# Reading a Helical Binder Against a DUF4321 Domain-Containing Protein

The target is a DUF4321 domain-containing protein from Methanomethylovorans.

Target sequence: MTKSKGNVVFGFLLGSVTGFLLRPSVPVVGQLPLETVLTRGSELRGFETMLIPYAETSFNYVLAGAIVGACLFWFVSKK

Starting design, the first incumbent: HDEIEDIAEIIKEAREFFGLSDKEFRNIFGIVIDFIEEFLRSNGISEKKIEEAIKEARELDGNDANSFVKFIEIVDRALNQ

Here is the predicted structure of the unmutated complex.
């Protein structure tokens, strides 16, 4: 149980890193920093609030990547 | 009983930790489907099988961890057929 869950957690973490690397870039600005992504832009003020949709999308990529990573480890370890 | 339930548990914990709405969870599910579609294509799965698997996956509600479990089973069938 614990060993099996460890593989899933490991895949989850690796996938999250991959998703973070693949997150969309903001035009001109580039990819948003980790803190902005994880908070989904909740700390942004003033004109920076225009970046909130990008932060939300980037977060979705991170979590989706994490889930994919866990799933792929399941497929590999199943066999 | 199996690793699929471990994946479902982690997904549920992540949703609760981040306070994800049904809409946001569905958006994430859609991105997961896109990533897996590319994985299947990279593994040489025929476009017909990929299309069938993705069509079935997109019919899932995508609003809970059980949708991910069902999606994993769809992908497993595609890989083994």
């Amino acid at each position: 149980m614990t060993k099996s869950k460890g593989n899933v957690v490991f895949g989850f973490l690796l996938g999250s890193v991959t998703g973070f690397l693949l997150r969309p870039s903001v035009p001109v600005v580039g990819q948003l920093p980790l803190e902005t992504v994880l908070t989904r832009g909740s700390e942004l003020r003033g004109f920076e609030t225009m970046l909130i949709p990008y932060a939300e999308t980037s977060f979705n990529y991170v979590l989706a990547g994490a889930i994919v990573g866990a799933c792929l480890f399941w497929f590999v370890s199943k066999k | 009983h199996d690793e699929i339930e471990d994946i479902a548990e982690i997904i549920k914990e992540a949703r609760e930790f981040f306070g994800l709405s049904d809409k946001e969870f569905r958006n994430i599910f859609g991105i997961v489907i896109d990533f897996i579609e590319e994985f299947l294509r990279s593994n040489g799965i025929s476009e017909k099988k990929i299309e069938e698997a993705i069509k079935e996956a997109r019919e899932l509600d995508g609003n809970d961890a059980n949708s991910f479990v069902k999606f994993i089973e769809i992908v497993d069938r595609a890989l083994n057929q």

Every structure and every effect on binding described here is computed by a prediction model, a reasonable guess at best and not a measurement.

## The opening loop and helix 4

Val75 and Leu79 sit on the binder's helix 4, and both rest against the target's Phe75. A candidate puts arginine in place of Val75 and methionine in place of Leu79. How would you classify the effect on interface affinity: enhancing, neutral or detrimental?

Detrimental, by prediction, and the incumbent stays. The model gives no dependable placement for either new side chain, so there are no new contacts to read. A likely reason is that arginine brings a charge to a spot where a greasy side chain had met an aromatic ring, though the pair was tested only together.

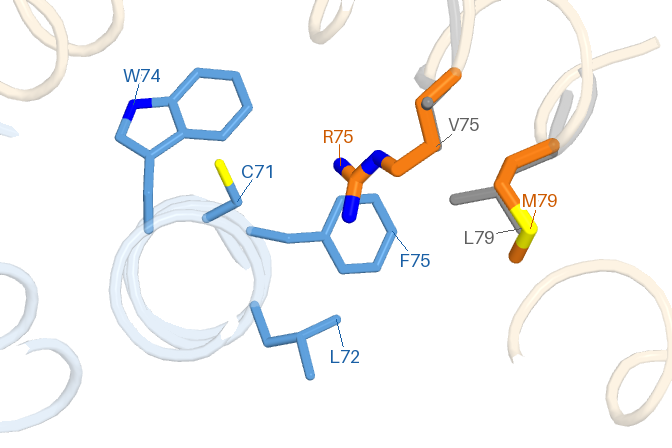
Close-up of arginine in place of Val75 and methionine in place of Leu79, near the target's Cys71, Leu72, Trp74 and Phe75; old side chains are gray, new ones orange and target residues blue. Each close-up shows one of several predicted models, with close polar atoms joined by dashes; some don't hold up in repeat predictions, and the text doesn't count them.

The next candidate carries two lysines, one in place of Glu3 in the opening loop and one in place of Asp76 on helix 4. Glu3 hydrogen-bonds to the target's Ser4 and touches its Trp74; Asp76 lies on Trp74 and forms a salt bridge with the target's Lys78. Does this double mutation leave binding unchanged?

No, binding is predicted to go down, and the incumbent is kept. The modelled interface is too uncertain to show where the lysines go. Charge offers a plausible explanation: Asp76 had been paired with a lysine, and a lysine there would repel it instead.

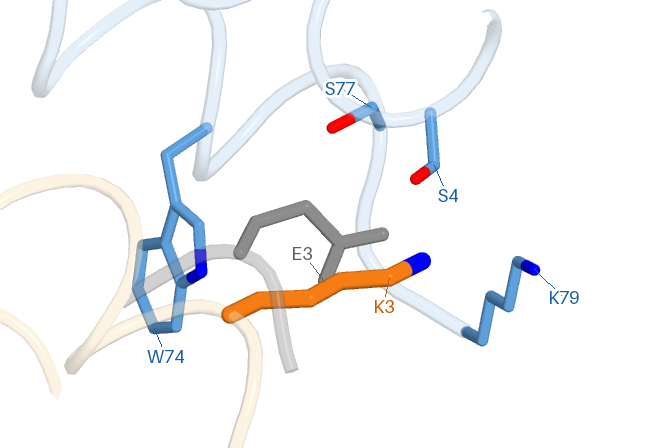
Close-up of lysine in place of Glu3, near the target's Ser4, Trp74, Ser77 and Lys79.

## Helix 2 and the loop before it

On helix 2, Ile31 touches the target's Asn60, Tyr61 and Ala64, while Ile36 reaches only Val68. A candidate has glutamine in place of Ile31 and phenylalanine in place of Ile36. How would you characterise the effect on binding to the target?

Favourable: predicted binding improves, and this candidate becomes the incumbent. Phe36 now meets Val68, Cys71, Leu72 and Phe75, while Gln31 keeps only Asn60. The larger aromatic side chain probably covers more of the greasy surface, but the two mutations arrive together and the credit can't be divided.

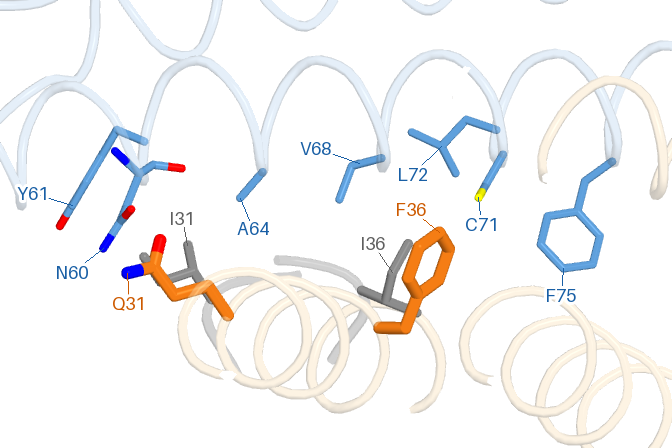
Close-up of phenylalanine in place of Ile36 and glutamine in place of Ile31, near the target's Asn60, Tyr61, Ala64, Val68, Cys71, Leu72 and Phe75.

Leu20, in the loop between helices 1 and 2, rests on the target's Phe59. Phe68, on helix 4, rests on Ile67. Now put glutamine in place of Leu20 and threonine in place of Phe68. Is the pair favourable or unfavourable for binding?

Strongly unfavourable, in the model's view, so the incumbent holds. Neither new residue gets a trustworthy position. Both mutations swap a greasy side chain for a smaller or more polar one where the target is itself greasy, which may explain the large drop.

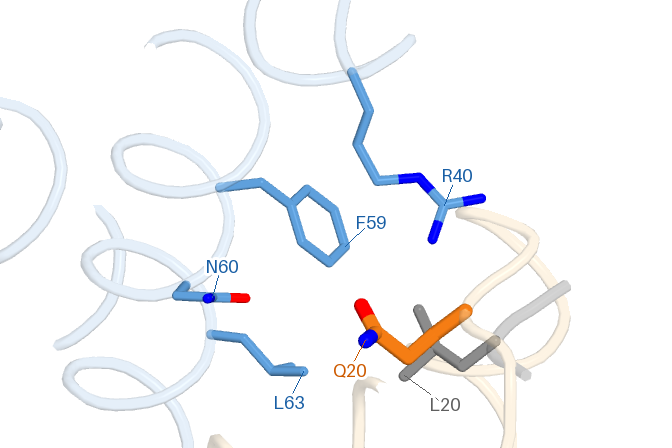
Close-up of glutamine in place of Leu20, near the target's Arg40, Phe59, Asn60 and Leu63.

Leu20 changes again, this time to phenylalanine, and leucine comes in place of Phe36, the residue that spans Val68, Cys71, Leu72 and Phe75. Does this candidate weaken or strengthen the association of the binder with the target?

It is predicted to weaken it, and by a lot; the incumbent remains. The contacts can't be read with confidence. Losing the aromatic ring at position 36 could contribute, but so could the bulkier residue at position 20, and nothing here separates them.

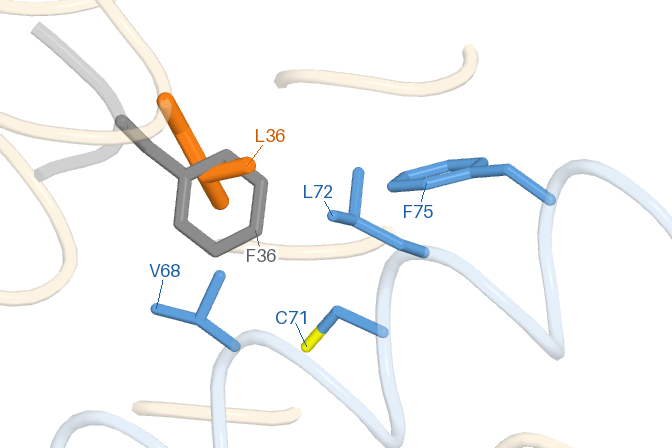
Close-up of leucine in place of Phe36, near the target's Val68, Cys71, Leu72 and Phe75.

Gly19, beside Leu20, makes only slight contact with the target's Arg40. Phe39, towards the end of helix 2, lies against Leu72. With methionine in place of Gly19 and tyrosine in place of Phe39, in what direction, if any, would binding move?

In no clear direction: the prediction is about level, and the incumbent stays. Met19 still only grazes Arg40, and Tyr39 still lies against Leu72. Tyrosine keeps the aromatic ring, which fits the unchanged contact.

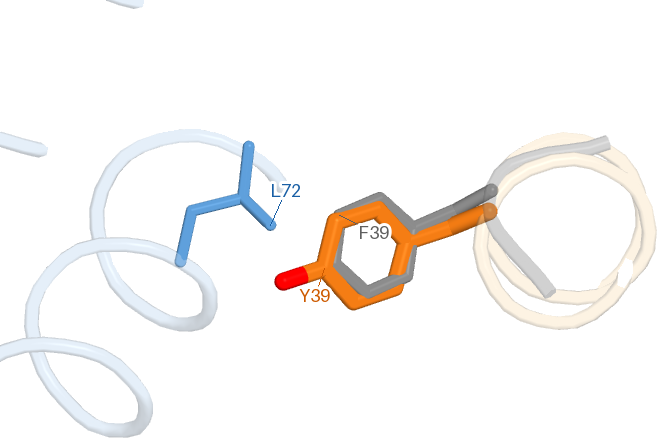
Close-up of tyrosine in place of Phe39, near the target's Leu72.

## Helix 1 and the charged contacts

Ile10, on helix 1, touches the target's Val9 and Phe12. A candidate makes one mutation, valine in place of Ile10. Would you call its effect enhancing, neutral or detrimental?

Neutral, the model predicts, and the incumbent is retained. Val10 touches Val8 and Phe12, trading one valine neighbour for another. Both side chains are greasy and similar in size, so a small effect is unsurprising.

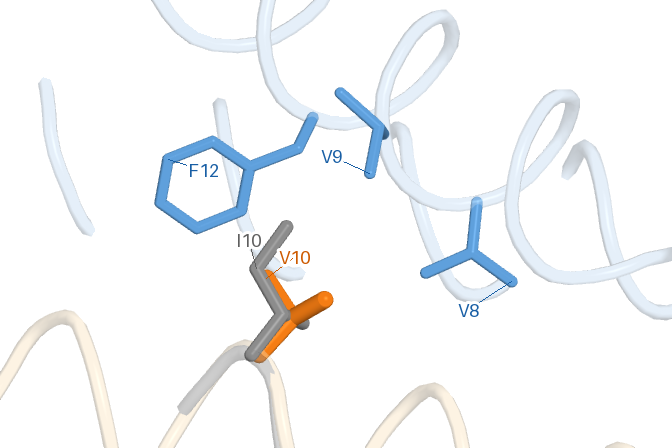
Close-up of valine in place of Ile10, near the target's Val8, Val9 and Phe12.

Four mutations now come at once. On helix 2, glutamine stands in place of Glu24, which forms a salt bridge with the target's Arg40, and methionine in place of Ile28, which touches Asn60, Leu63 and Ala64. On helix 4, leucine stands in place of Asp76, which lies on Trp74 and Phe75 and pairs with Lys78, and phenylalanine in place of Leu79, which lies on Phe75. Is binding left unchanged?

No, it is predicted to fall far, and the incumbent survives. No reliable contacts emerge for the new residues. The set removes two negative charges that faced positive ones, a plausible cost, but the share of each mutation is unknown.

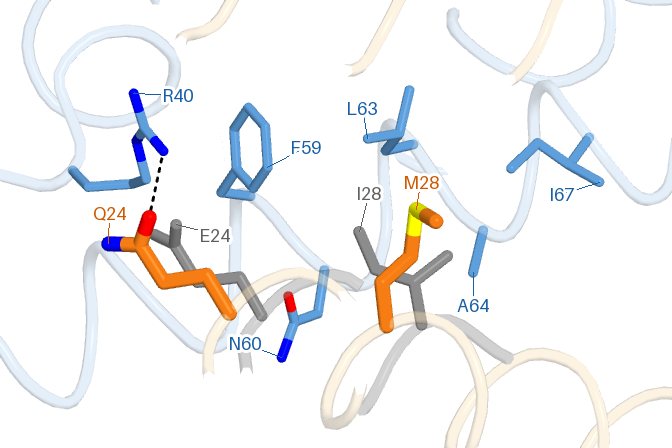
Close-up of methionine in place of Ile28 and glutamine in place of Glu24, near the target's Arg40, Phe59, Asn60, Leu63, Ala64 and Ile67.

Asp76 changes once more, to methionine, alongside alanine in place of Glu9. Glu9 is on helix 1 and has no steady contact with the target; Asp76 still has its salt bridge with Lys78. What is the effect on binding to the target?

Neutral: computed binding is about the same, and the incumbent keeps its place. Met76 still lies on Trp74 but loses Phe75 and Lys78, while the binder's Glu3 picks up a salt bridge with Lys78. That replacement charge pairing may offset the loss, so an acid at position 76 looks useful but not indispensable.

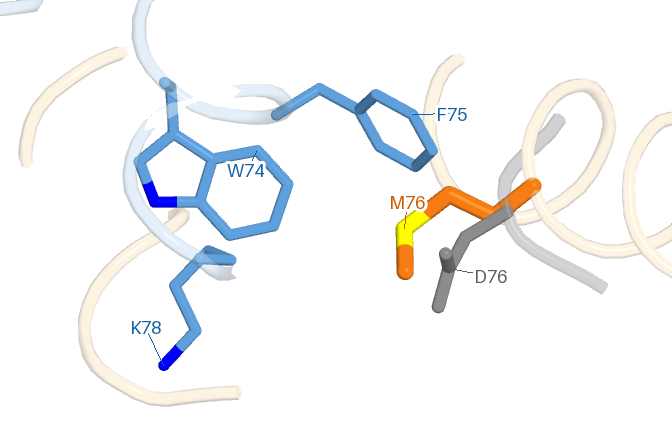
Close-up of methionine in place of Asp76, near the target's Trp74, Phe75 and Lys78.

## The loops and the helix 1 face

His1, at the very start of the chain, has no steady contact with the target, and Leu20 still rests on Phe59. A candidate places arginine at both positions. Favourable or unfavourable?

Unfavourable by a wide margin, according to the prediction; the incumbent stays. The arginines have no dependable modelled position. Arginine at position 20 would put a positive charge near the target's Arg40 and take a greasy side chain away from Phe59, a likely though unisolated cause.

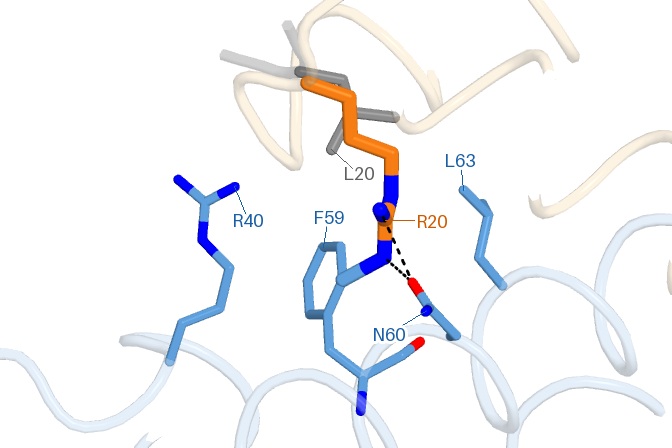
Close-up of arginine in place of Leu20, near the target's Arg40, Phe59, Asn60 and Leu63.

Ile11, on helix 1, touches the target's Ile67, and Val75, on helix 4, touches Phe75. Consider leucine in place of Ile11 with alanine in place of Val75. Does this weaken or strengthen the association?

The model expects it to weaken, and the incumbent is unchanged. Yet Leu11 still touches Ile67 and Ala75 still touches Phe75. Alanine's smaller side chain probably covers Phe75 less well, but the contacts alone don't settle the matter.

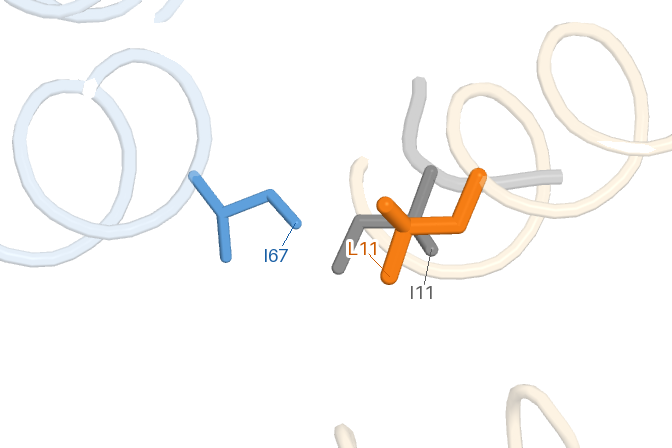
Close-up of leucine in place of Ile11, near the target's Ile67.

The next candidate has leucine in place of Glu3, Glu13 and Phe18, plus valine in place of Ile45. Glu3 now only brushes the target's Thr2, Val8 and Trp74. Phe18, on helix 1, lies on Phe59, and its backbone hydrogen-bonds to Arg40. Glu13, also on helix 1, and Ile45, in a loop, have no steady target contact. Which way, if any, does binding move?

Sharply downward, by prediction, so the incumbent stands. The new contacts can't be trusted. Replacing Phe18 removes an aromatic ring from Phe59, and two negative charges vanish near a lysine-bearing stretch of the target; either could matter, and the set doesn't say which.

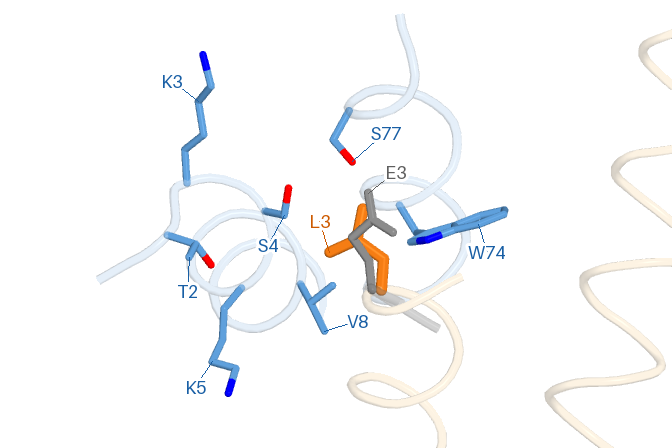
Close-up of leucine in place of Glu3, near the target's Thr2, Lys3, Ser4, Lys5, Val8, Trp74 and Ser77.

Asn63 sits in a loop with no steady target contact. With aspartate in place of Asn63 as the only mutation, is the effect enhancing, neutral or detrimental?

Neutral, on the model's reckoning, and the incumbent remains. Asp63 makes no steady contact either, which fits a charge added away from the interface.

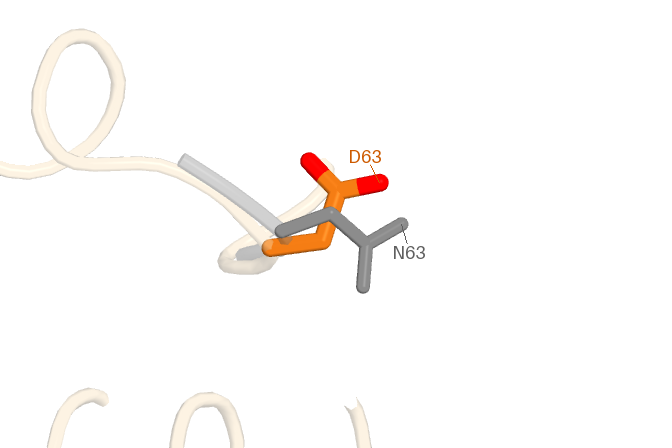
Close-up of aspartate in place of Asn63, with no target residue close enough to be drawn.

## The chain start, the back of helix 2 and the Leu20 loop

Valine in place of Ile10 returns, now with proline in place of Asp2. Asp2, in the opening loop, has no steady target contact; Ile10 touches Val9 and Phe12. Is binding left unchanged?

No, predicted binding goes up, and this candidate becomes the incumbent. Val10 again touches Val8 and Phe12, and Pro2 shows no steady contact. Since valine at position 10 made no difference alone, the gain seems to depend on the proline, perhaps through losing a negative charge or stiffening the loop. The contacts don't say.

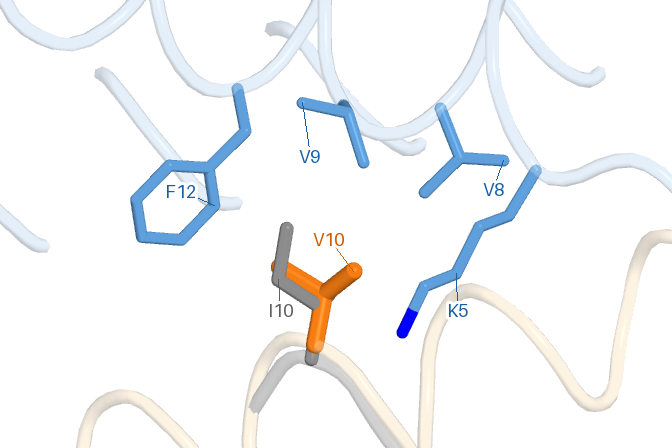
Close-up of valine in place of Ile10, near the target's Lys5, Val8, Val9 and Phe12.

Phe25 is on helix 2 but has no steady contact with the target. A candidate has a single mutation, methionine in place of Phe25. How would you characterise its effect?

Favourable: binding is predicted to improve, and the incumbent is replaced. Met25 touches nothing on the target, but nearby Gln31 gains Tyr61, and Phe35 gains Tyr61 and Ala64 while losing Leu72. The effect is probably indirect, a small resettling of helix 2.

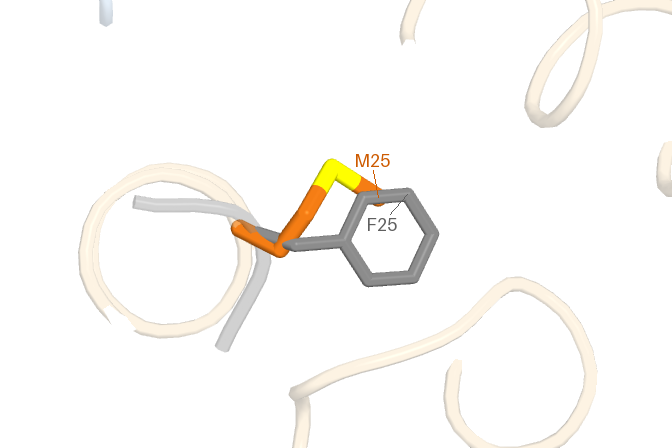
Close-up of methionine in place of Phe25, with no target residue close enough to be drawn.

Leu20, still against Phe59, becomes isoleucine. Three more mutations accompany it: glycine in place of Ala57 on helix 3, valine in place of Ala78 on helix 4, and asparagine in place of Gln81 at the chain's end. None of those three residues has a steady target contact. Is the set favourable or unfavourable?

Favourable, the model predicts, and this candidate takes over as the incumbent. Ile20 touches both Phe59 and Leu63, while the other three still make no steady contact. The extra greasy contact may help, but the companions could contribute too.

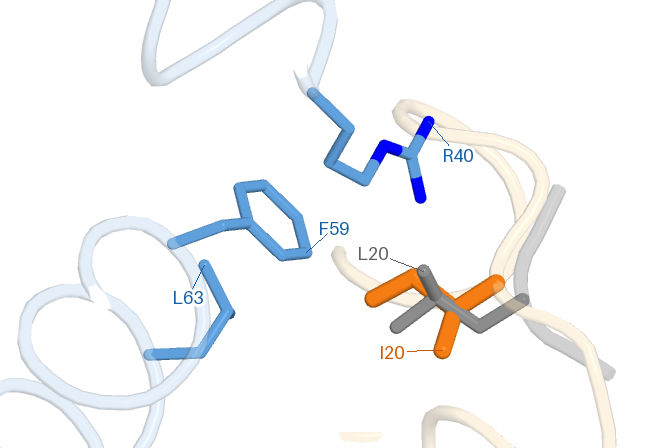
Close-up of isoleucine in place of Leu20, near the target's Arg40, Phe59 and Leu63.

## What this target wants from a binder

That last incumbent is the best design overall, predicted to bind far better than the starting one.

Final design: HPEIEDIAEVIKEAREFFGISDKEMRNIFGQVIDFFEEFLRSNGISEKKIEEAIKEGRELDGNDANSFVKFIEIVDRVLNN

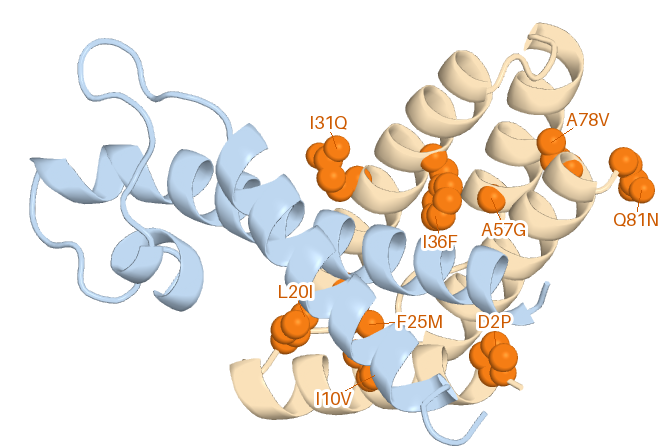
The whole final complex, with the target pale blue, the binder pale orange and the side chains that differ from the start shown as orange spheres.

The predictions favor a greasy binder face along the target's helices. Helix 1 supplies Ile4, Ile7, Val10 and Ile11; position 10 accepts isoleucine or valine equally well. Helix 2 supplies Ile28, Phe35, Phe36 and an aromatic residue at position 39. Phenylalanine at position 36 looks valuable, though it was never tested alone. Glutamine is acceptable at position 31, at the edge near Asn60 and Tyr61.

Position 20 seems to want a medium-sized greasy residue against Phe59 and Leu63. Candidates with glutamine, arginine or phenylalanine there all fell, and the one with isoleucine rose, each with companion mutations. At position 75, valine against the target's Phe75 is the safer choice, since the pairs carrying arginine or alanine both lost ground.

Around that face, negative charges suit the target's positive ones: Glu24 meets Arg40, Asp76 meets Lys78, and Glu9 and Glu13 meet Lys5 in the final model. Not every one is essential, as the level result with Ala9 and Met76 shows. What the predictions advise against is adding positive charge near Arg40 or Lys78, or polar residues in the greasy core. Residues off the interface deserve attention too: methionine at position 25 helped without touching the target.